# Minibinder for histones H3 and H4: substitutions at the helix-facing site

The target is labelled histones H3 and H4, core proteins of the spool that DNA winds around in chromatin, and the chain shown may be only one domain of it. The binder is a 64-residue minibinder. Both chains are numbered from their first residue.

Target sequence: MSVELPFAPVDTIIRRNAGNLRVSSEATEALTRRIQEQGAERAVGAAERATGDGRKTLMPEDFGVETVPDPDALELPIAPVDRIARLDIKDYRVSMDARIALASLLEAEADTVAAAAAMLARHAGRRTVKGEDIELYDELGPYFE

Starting binder sequence: MSELEEEIEELEKIIDTLESVIKDDRKSPYPKDPQYRKVYALFLTAIDKMEEAIERLKEELKKQ

Here is the predicted structure of the unmutated complex.
């Protein structure tokens, strides 16, 4: 899987949730991969909803988003998110508002994962958030529902 | 040790870790932070679901 997101915005998201902990490059890389996987998966689901509605353009409601935030409030850049949305779908347009909607969902998920990783790192007595903290959170995925 | 027993042990280890994290976090200066409260709830949910999975695995183990 190619890396579409720059690491810097993801690193910023982790740091804003980590308090005084340091953030390893492996944690940033792991969260970046997770965000891309989630984005591609959400776009496949959104495409299915658009097709069911007779559309070829993804809209914010296809992502379950009613209110699209100001993109300037987001750390995640919109253009890479659009590229992620297109990884596993063909012959769909993605509206600008849908790109922003997806970015906002991914950023919220990234914030949640980063906060969980910080809690795990503190419990381990570490001063650094590591990739293993992100990976442990991923192992919990089947059990959040 | 069977695959079922190994899976049960792995889930039990994860549960122990999460319960310990939750206990330590109650001593944190950030118990009211909405993001931490969200993660706290997610870990509690995960514990409940993993306990349910362990119950099902133990019933499967009895059939052996």
């Amino acid at each position: 899987m190619s890396v579409e997101l720059p690491f810097a915005p993801v690193d910023t998201i982790i740091r804003r949730n980590a308090g005084n902990l340091r953030v390893s490059s492996e944690a940033t890389e792991a969260l970046t991969r997770r965000i891309q996987e989630q984005g591609a998966e959400r776009a496949v689901g959104a495409a299915e909803r658009a097709t069911g509605d007779g559309r070829k353009t993804l809209m914010p409601e296809d992502f379950g988003v009613e209110t699209v935030p100001d993109p300037d409030a987001l750390e995640l850049p919109i253009a890479p998110v659009d590229r992620i949305a297109r990884l596993d779908i063909k012959d769909y347009r993605v509206s600008m508002d849908a790109r922003i909607a997806l970015a906002s969902l991914l950023e919220a998920e990234a914030d949640t994962v980063a906060a969980a990783a910080a809690m795990l790192a503190r419990h381990a007595g570490r001063r650094t958030v590591k990739g293993e903290d992100i990976e442990l959170y991923d192992e919990l995925g089947p059990y959040f529902e | 040790m069977s695959e079922l027993e190994e899976e049960i042990e792995e889930l039990e280890k994860i549960i122990d870790t999460l319960e310990s994290v939750i206990k330590d976090d109650r001593k944190s200066p950030y118990p009211k932070d909405p993001q931490y409260r969200k993660v706290y709830a997610l870990f509690l949910t995960a514990i409940d679901k993993m306990e349910e999975a362990i119950e099902r695995l133990k019933e499967e183990l009895k059939k052996q």

## The site and the starting interface

The target's site is mostly helical. One stretch runs from Asp111 to His123 and offers small residues (Ala115, Ala116) beside larger ones (Met119, Leu120). A second runs from Leu136 to Glu145 and is greasy and aromatic, with Leu140, Tyr143 and Phe144. The target's Asn17 sits at the edge.

The starting binder lays two helices, joined by a loop, against this surface. In its first helix, Leu11 packs against the target's Tyr143, Leu18 against Leu140 and Val21 against Met119 and His123. In its second, Val39 and Phe43 cover the target's alanines and Met119, while Leu42, Thr45 and Ala46 meet Phe144.

All structures and binding effects on this page are computed, not measured, so experiments could turn out differently. Each step changes the parent, meaning the best design so far.

## The loop at 35 and the second helix at 50

The first step combines p.Gln35Asn + p.Met50Leu. In the parent, the binder's loop residue Gln35 packs against the target's Asp111 and hydrogen-bonds to Thr112, while Met50, in the second helix, packs against Tyr143. The pair is expected to make little difference, so the parent stays. Asn35 still packs against Asp111 but now hydrogen-bonds to the target's Asn17, and Leu50 keeps Tyr143. The binder's Leu11 loses its own contact with Tyr143. One polar contact probably stands in for another.

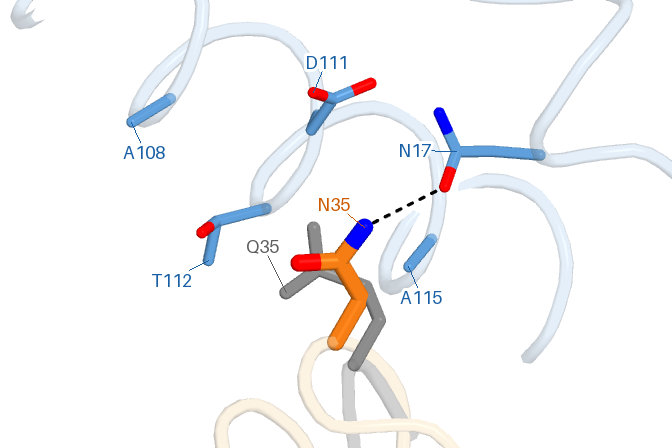
Close-up of p.Gln35Asn, with the old side chain in gray, the new one in orange and the target's Asn17, Ala108, Asp111, Thr112 and Ala115 in blue. Dashes in these pictures mark polar contacts in a single prediction; only those that persist from model to model count as bonds in the text.

The next step makes p.Met50Leu alone, at the position that rests on the target's Tyr143. Here too the predicted effect is close to neutral, and the parent is kept. Leu50 packs against the same tyrosine, and Leu11 again drops its contact there. Both side chains are greasy and of similar size, which likely explains why the swap is tolerated.

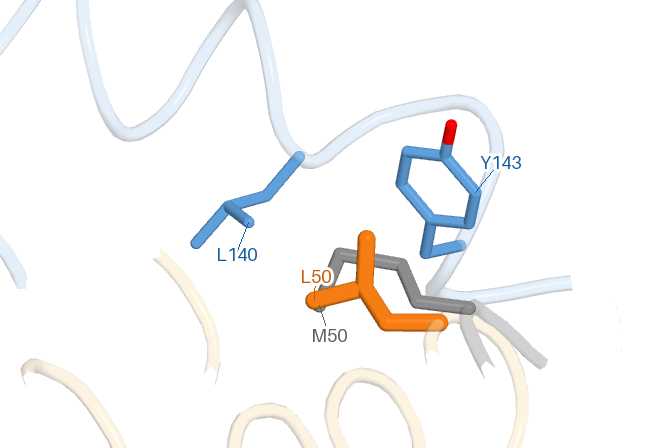
Close-up of p.Met50Leu beside the target's Leu140 and Tyr143.

p.Met50Gln places a polar amide at that same position, over the target's Tyr143. This substitution is expected to reduce affinity severely, and it is not carried forward. The model finds no dependable placement for Gln50 against the target. Glutamine is about as long as methionine, so its polarity is the likelier problem.

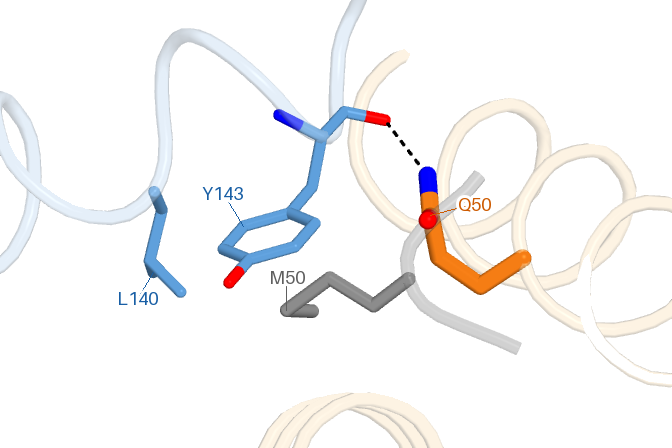
Close-up of p.Met50Gln beside the target's Leu140 and Tyr143.

## The first helix beside His123

p.Val21Asn changes a first-helix residue whose side chain packs against the target's Met119 and His123. The predicted effect is strongly negative, and the parent is unchanged. Asn21 has no reliable position at the interface. Asparagine is close to valine in size but polar, a plausible reason for its poor fit beside Met119.

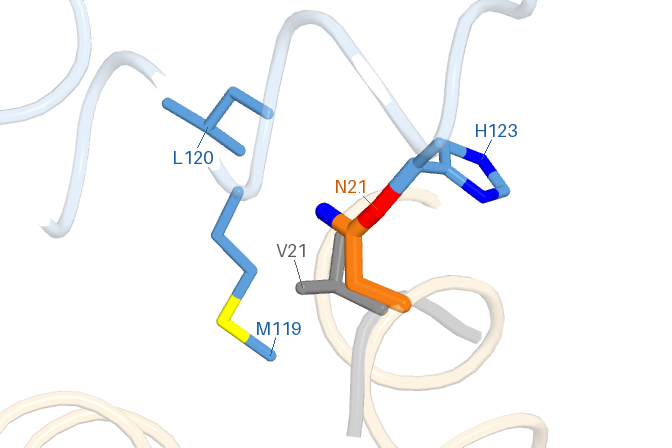
Close-up of p.Val21Asn beside the target's Met119, Leu120 and His123.

One residue earlier, p.Ser20Gly removes a side chain that hydrogen-bonds to the target's His123. The substitution is expected to help, and the design with Gly20 becomes the new parent. Gly20 makes only a light contact with His123, and the hydrogen bond is gone. The contacts do not explain the gain; they show only that this bond is not essential in the model.

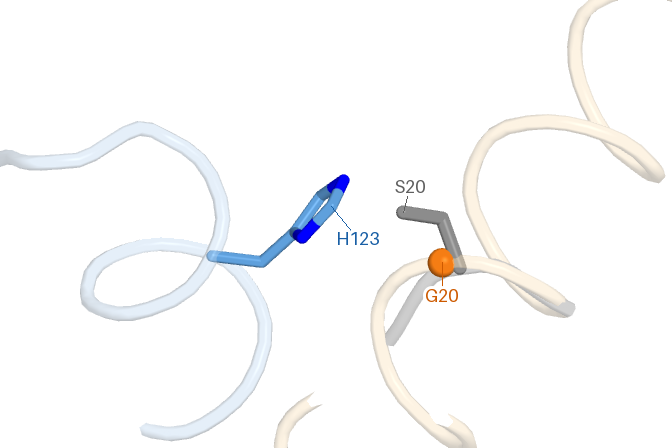
Close-up of p.Ser20Gly beside the target's His123.

## Both helices against Leu120, Leu140, Tyr143 and Phe144

p.Leu11Phe enlarges a residue near the start of the binder's first helix, where leucine packs against the target's Tyr143. No real change in affinity is predicted, and the parent remains. Phe11 packs against the same tyrosine, and the backbones of the binder's Ala46 and the target's Tyr143 gain a hydrogen bond. Both side chains are greasy, so either probably suits this neighbor.

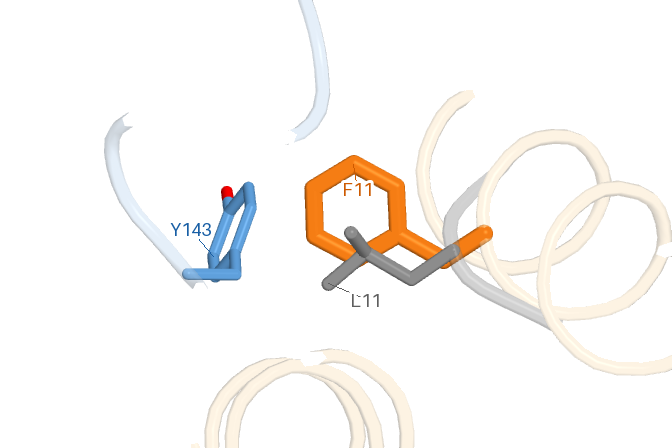
Close-up of p.Leu11Phe beside the target's Tyr143.

p.Thr17Ser trims one methyl group from a first-helix residue that lightly touches the target's Leu120, His123 and Leu136. It is expected to hurt, and Thr17 is retained. Ser17 keeps only the slight contact with His123. The missing methyl group probably matters because the two lost neighbors are both leucines.

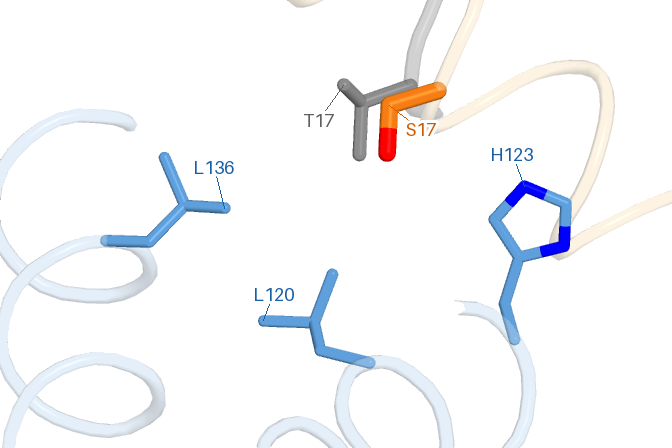
Close-up of p.Thr17Ser beside the target's Leu120, His123 and Leu136.

In the second helix, p.Ala46Gly alters a small residue that packs against the target's Tyr143 and Phe144. The predicted loss of affinity is large, and the parent holds. Gly46 merely grazes the two aromatic residues. The binder's Thr45 also leaves Phe144, and its Phe43 trades Leu120 for Phe144. New hydrogen bonds from Gln35 to the backbone of the target's Asp111, and from Tyr36 to Arg122, do not make up for this. Glycine has no methyl group to set against the rings, which likely accounts for part of the loss.

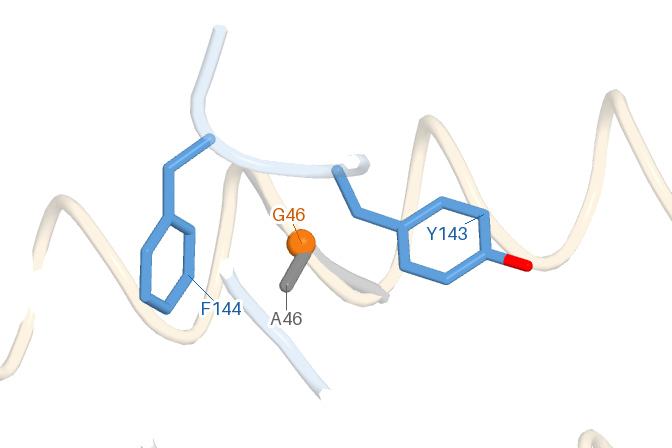
Close-up of p.Ala46Gly beside the target's Tyr143 and Phe144.

The next step joins p.Leu42Ala + p.Met50Tyr, both in the second helix. Leu42 packs against the target's Phe144, and Met50 against Leu140 and Tyr143. Together they are expected to reduce affinity sharply, so neither is adopted. The model places neither Ala42 nor Tyr50 with confidence. Shrinking one greasy contact while enlarging another may upset the packing, but the step cannot say which substitution does the harm.

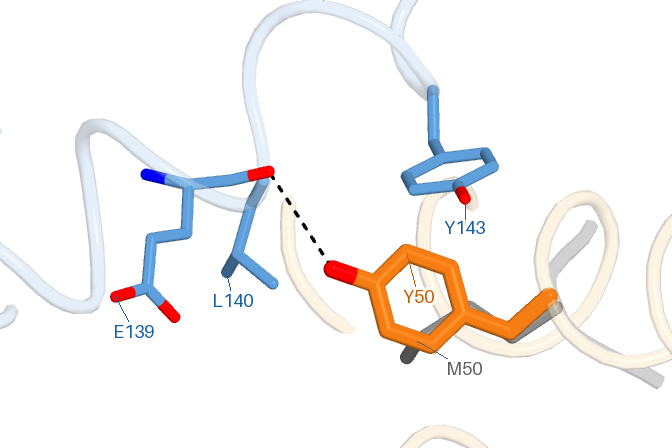
Close-up of p.Met50Tyr beside the target's Glu139, Leu140 and Tyr143.

## The loop and its approach to Asn17

p.Asp24Thr + p.Gln35Thr changes two polar residues. The binder's Asp24, late in the first helix, hydrogen-bonds to the target's His123; Gln35, in the loop, packs against Asp111 and hydrogen-bonds to Thr112. The predicted effect is roughly nil, and the parent stands. Thr24 only brushes His123, and Thr35 keeps Asp111 without the hydrogen bond. Meanwhile the binder's Tyr36 packs against Ala115 and hydrogen-bonds to Arg122 and to the backbone of Asn17. These gains may offset the losses.

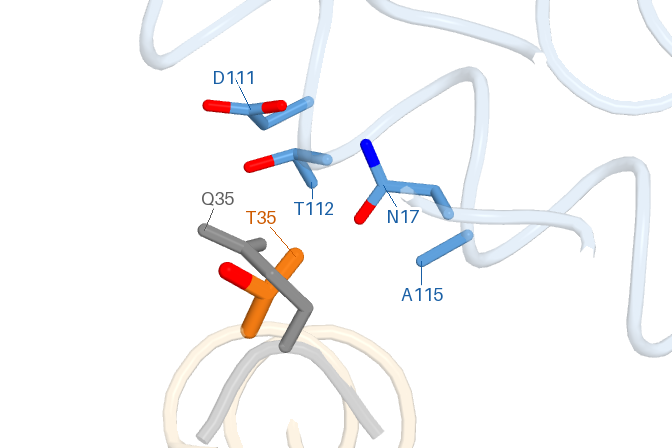
Close-up of p.Gln35Thr beside the target's Asn17, Asp111, Thr112 and Ala115.

p.Pro31Ala is also in the loop, at a residue with no steady contact with the target. Affinity is expected to stay about level, and Pro31 remains in the parent. Ala31 has no steady contact either. Around it, the binder's Tyr30 reaches the target's Gly19 and Tyr36 reaches Asn17 and Ala115, while Lys38 leaves Thr112 and Phe43 leaves Leu120. A position that does not touch the target probably has little direct say in binding.

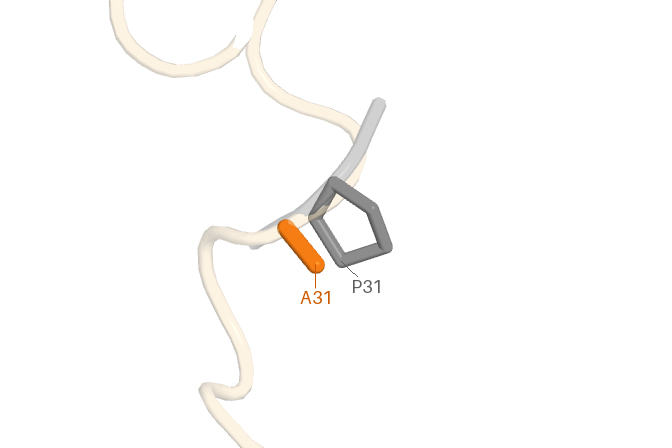
Close-up of p.Pro31Ala, where no target residue is close enough to be drawn.

## The face of the first helix

p.Val21Ala shortens the greasy side chain that, in this parent, packs against the target's Met119, Leu120 and His123. The predicted effect is positive, and the design carrying Gly20 and Ala21 is the new parent. Ala21 keeps only His123. Elsewhere, the binder's Gln35 exchanges its hydrogen bond to Thr112 for one to Asn17, and Tyr36 gains Ala115 and the backbone of Asn17. A small, nonpolar residue may simply fit more easily here, though the direct contacts alone would not foretell a gain.

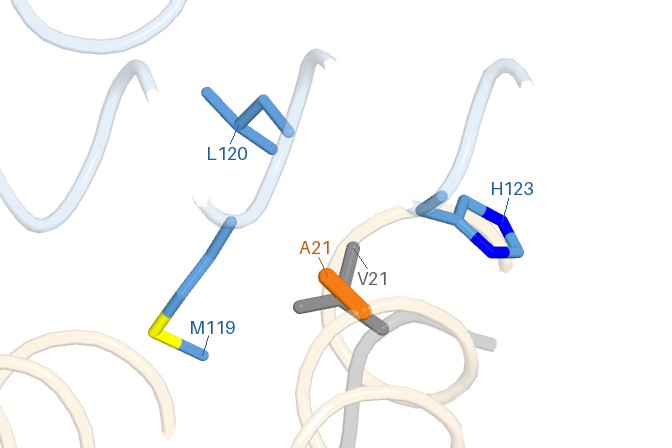
Close-up of p.Val21Ala beside the target's Met119, Leu120 and His123.

p.Thr17Ile swaps a threonine that lightly touches the target's Leu120, His123 and Leu136 for a larger, fully greasy residue. Little or no change is expected, and the parent keeps Thr17. Ile17 touches the same three residues, just as lightly. Its extra bulk apparently finds nothing new to hold, while the contacts with both leucines survive.

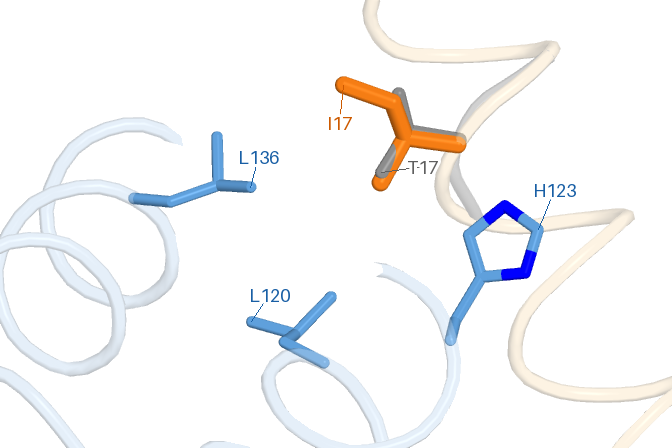
Close-up of p.Thr17Ile beside the target's Leu120, His123 and Leu136.

p.Glu10Arg + p.Ile14Leu acts near the start of the same helix. The binder's Glu10 lies close to the target's Glu139, a pairing of like charges, and Ile14 packs against Leu136. Predicted affinity barely moves, and neither substitution is kept. Arg10 forms a salt bridge with Glu139, and Leu14 still packs against Leu136. The new charge pair may add little at an exposed edge, but with two substitutions made at once, their separate effects stay hidden.

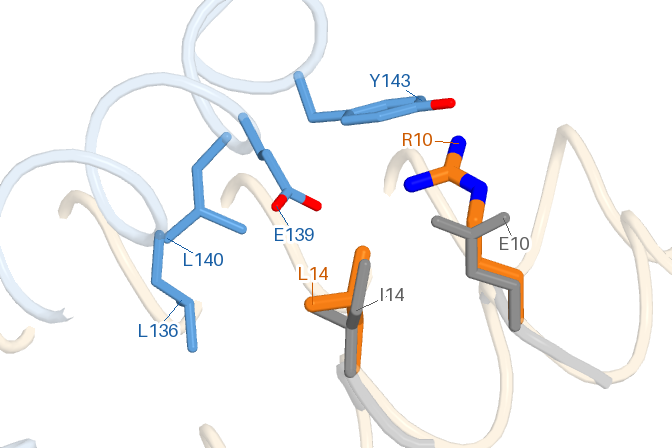
Close-up of p.Ile14Leu and p.Glu10Arg beside the target's Leu136, Glu139, Leu140 and Tyr143.

## The loop and the outer ends of the helices

p.Gln35Asn + p.Met50Leu is now made in the parent that has Gly20 and Ala21. There, the binder's Gln35 hydrogen-bonds to the target's Asn17 and packs against Ala115, and Met50 packs against Tyr143. The pair is expected to enhance affinity, and it gives the new parent. Asn35 touches Asn17, Asp111, Thr112 and Ala115 only lightly, while Leu50 stays on Tyr143. The binder's Asp33 gains Ala115 and Leu42 gains Tyr137; Leu11 loses Tyr143, and Tyr36 loses Asn17 and Ala115. The same pair is neutral in the starting design, so its value seems to depend on the surrounding sequence, and the contacts do not show which member matters.

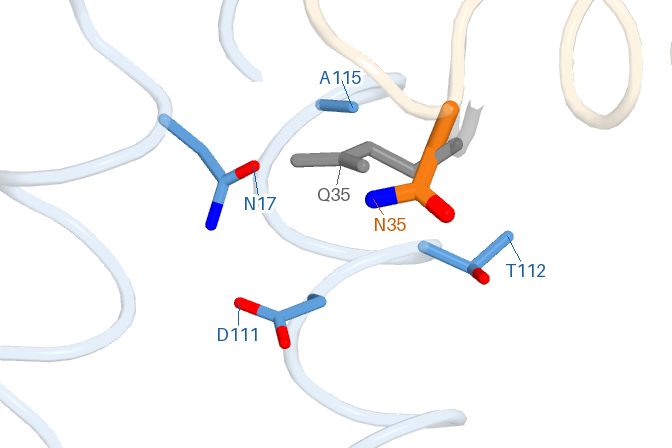
Close-up of p.Gln35Asn beside the target's Asn17, Asp111, Thr112 and Ala115.

p.Lys49Asn shortens a second-helix residue that packs against the target's Tyr143 and Glu145. It is expected to hurt, so Lys49 stays. Asn49 still packs against Tyr143 and hydrogen-bonds to its backbone, but contact with Glu145 disappears. The binder's Asn35 gains a hydrogen bond to Asn17, and Tyr36 and Phe43 both reach Met119, while Asp33 leaves Ala115. Losing a positive charge beside the acidic Glu145 is a likely cause.

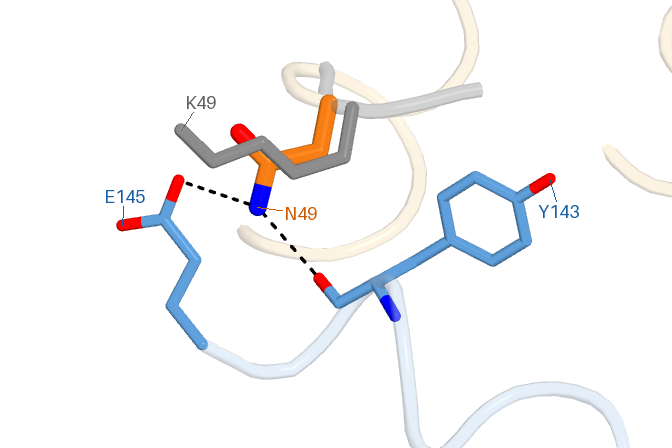
Close-up of p.Lys49Asn beside the target's Tyr143 and Glu145.

p.Glu10Arg is made alone, at a position with no steady contact with the target in this parent. The predicted effect is negative, and Glu10 is retained. Arg10 forms a salt bridge with the target's Glu139, Asn35 hydrogen-bonds to Asn17 and packs against Asp111, and Phe43 reaches Met119. Only Asp33's contact with Ala115 is lost. The contacts do not explain this result, since most of them look favorable.

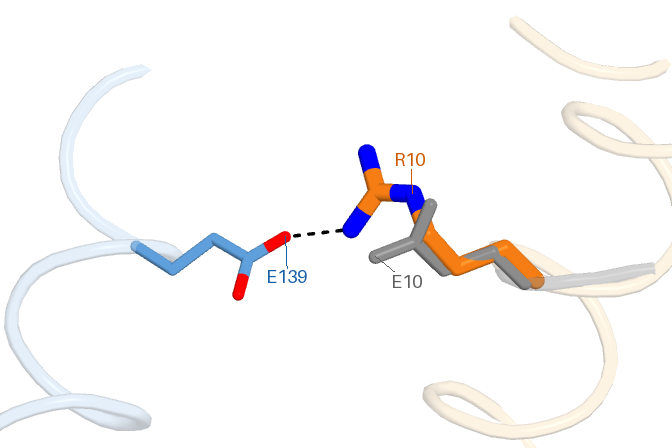
Close-up of p.Glu10Arg beside the target's Glu139.

## The final design

The best design is the last parent, which carries p.Ser20Gly + p.Val21Ala + p.Gln35Asn + p.Met50Leu. It is expected to bind far better than the starting design, and the model is confident of its interface.

Final binder sequence: MSELEEEIEELEKIIDTLEGAIKDDRKSPYPKDPNYRKVYALFLTAIDKLEEAIERLKEELKKQ

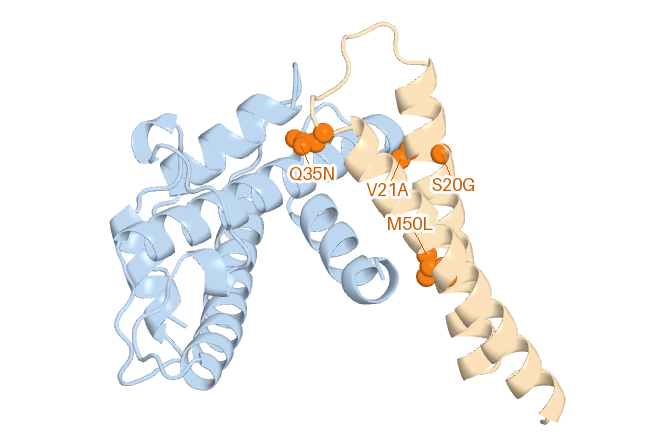
The whole final complex, with the target in pale blue, the binder in pale orange and the side chains that differ from the start as orange spheres.

## What this target wants from a binder

The predictions favor a greasy second helix. In the final design, the binder's Val39 and Phe43 cover the target's alanines and Leu120, Leu42 meets Tyr137 and Phe144, and Ala46 and Leu50 sit against the aromatic end. Position 46 favors alanine over glycine. Position 50 accepts methionine or leucine and suffers badly with glutamine; tyrosine fails there only alongside p.Leu42Ala, so the blame is shared. Val39 and Phe43 are never varied, so their importance is inferred from their contacts.

On the first helix, position 21 favors a small, nonpolar side chain: alanine over valine, and valine far over asparagine. Position 20 favors glycine over serine for reasons the contacts leave open. Position 17 should keep a methyl group near the target's leucines, as threonine and isoleucine do and serine does not. Leucine or phenylalanine serves equally at position 11.

Charge helps selectively. Lysine at position 49, facing the target's Glu145, is favored over asparagine. Arginine at position 10 gains a salt bridge with Glu139 yet is expected to hurt when tested alone, so a new charge pair is no guarantee of tighter binding. The loop is more forgiving: Pro31 can become alanine with little effect, and position 35 accepts asparagine or threonine, though each is tested only with a partner. What to avoid, above all, is a polar side chain at 21 or 50, or a missing one at 46.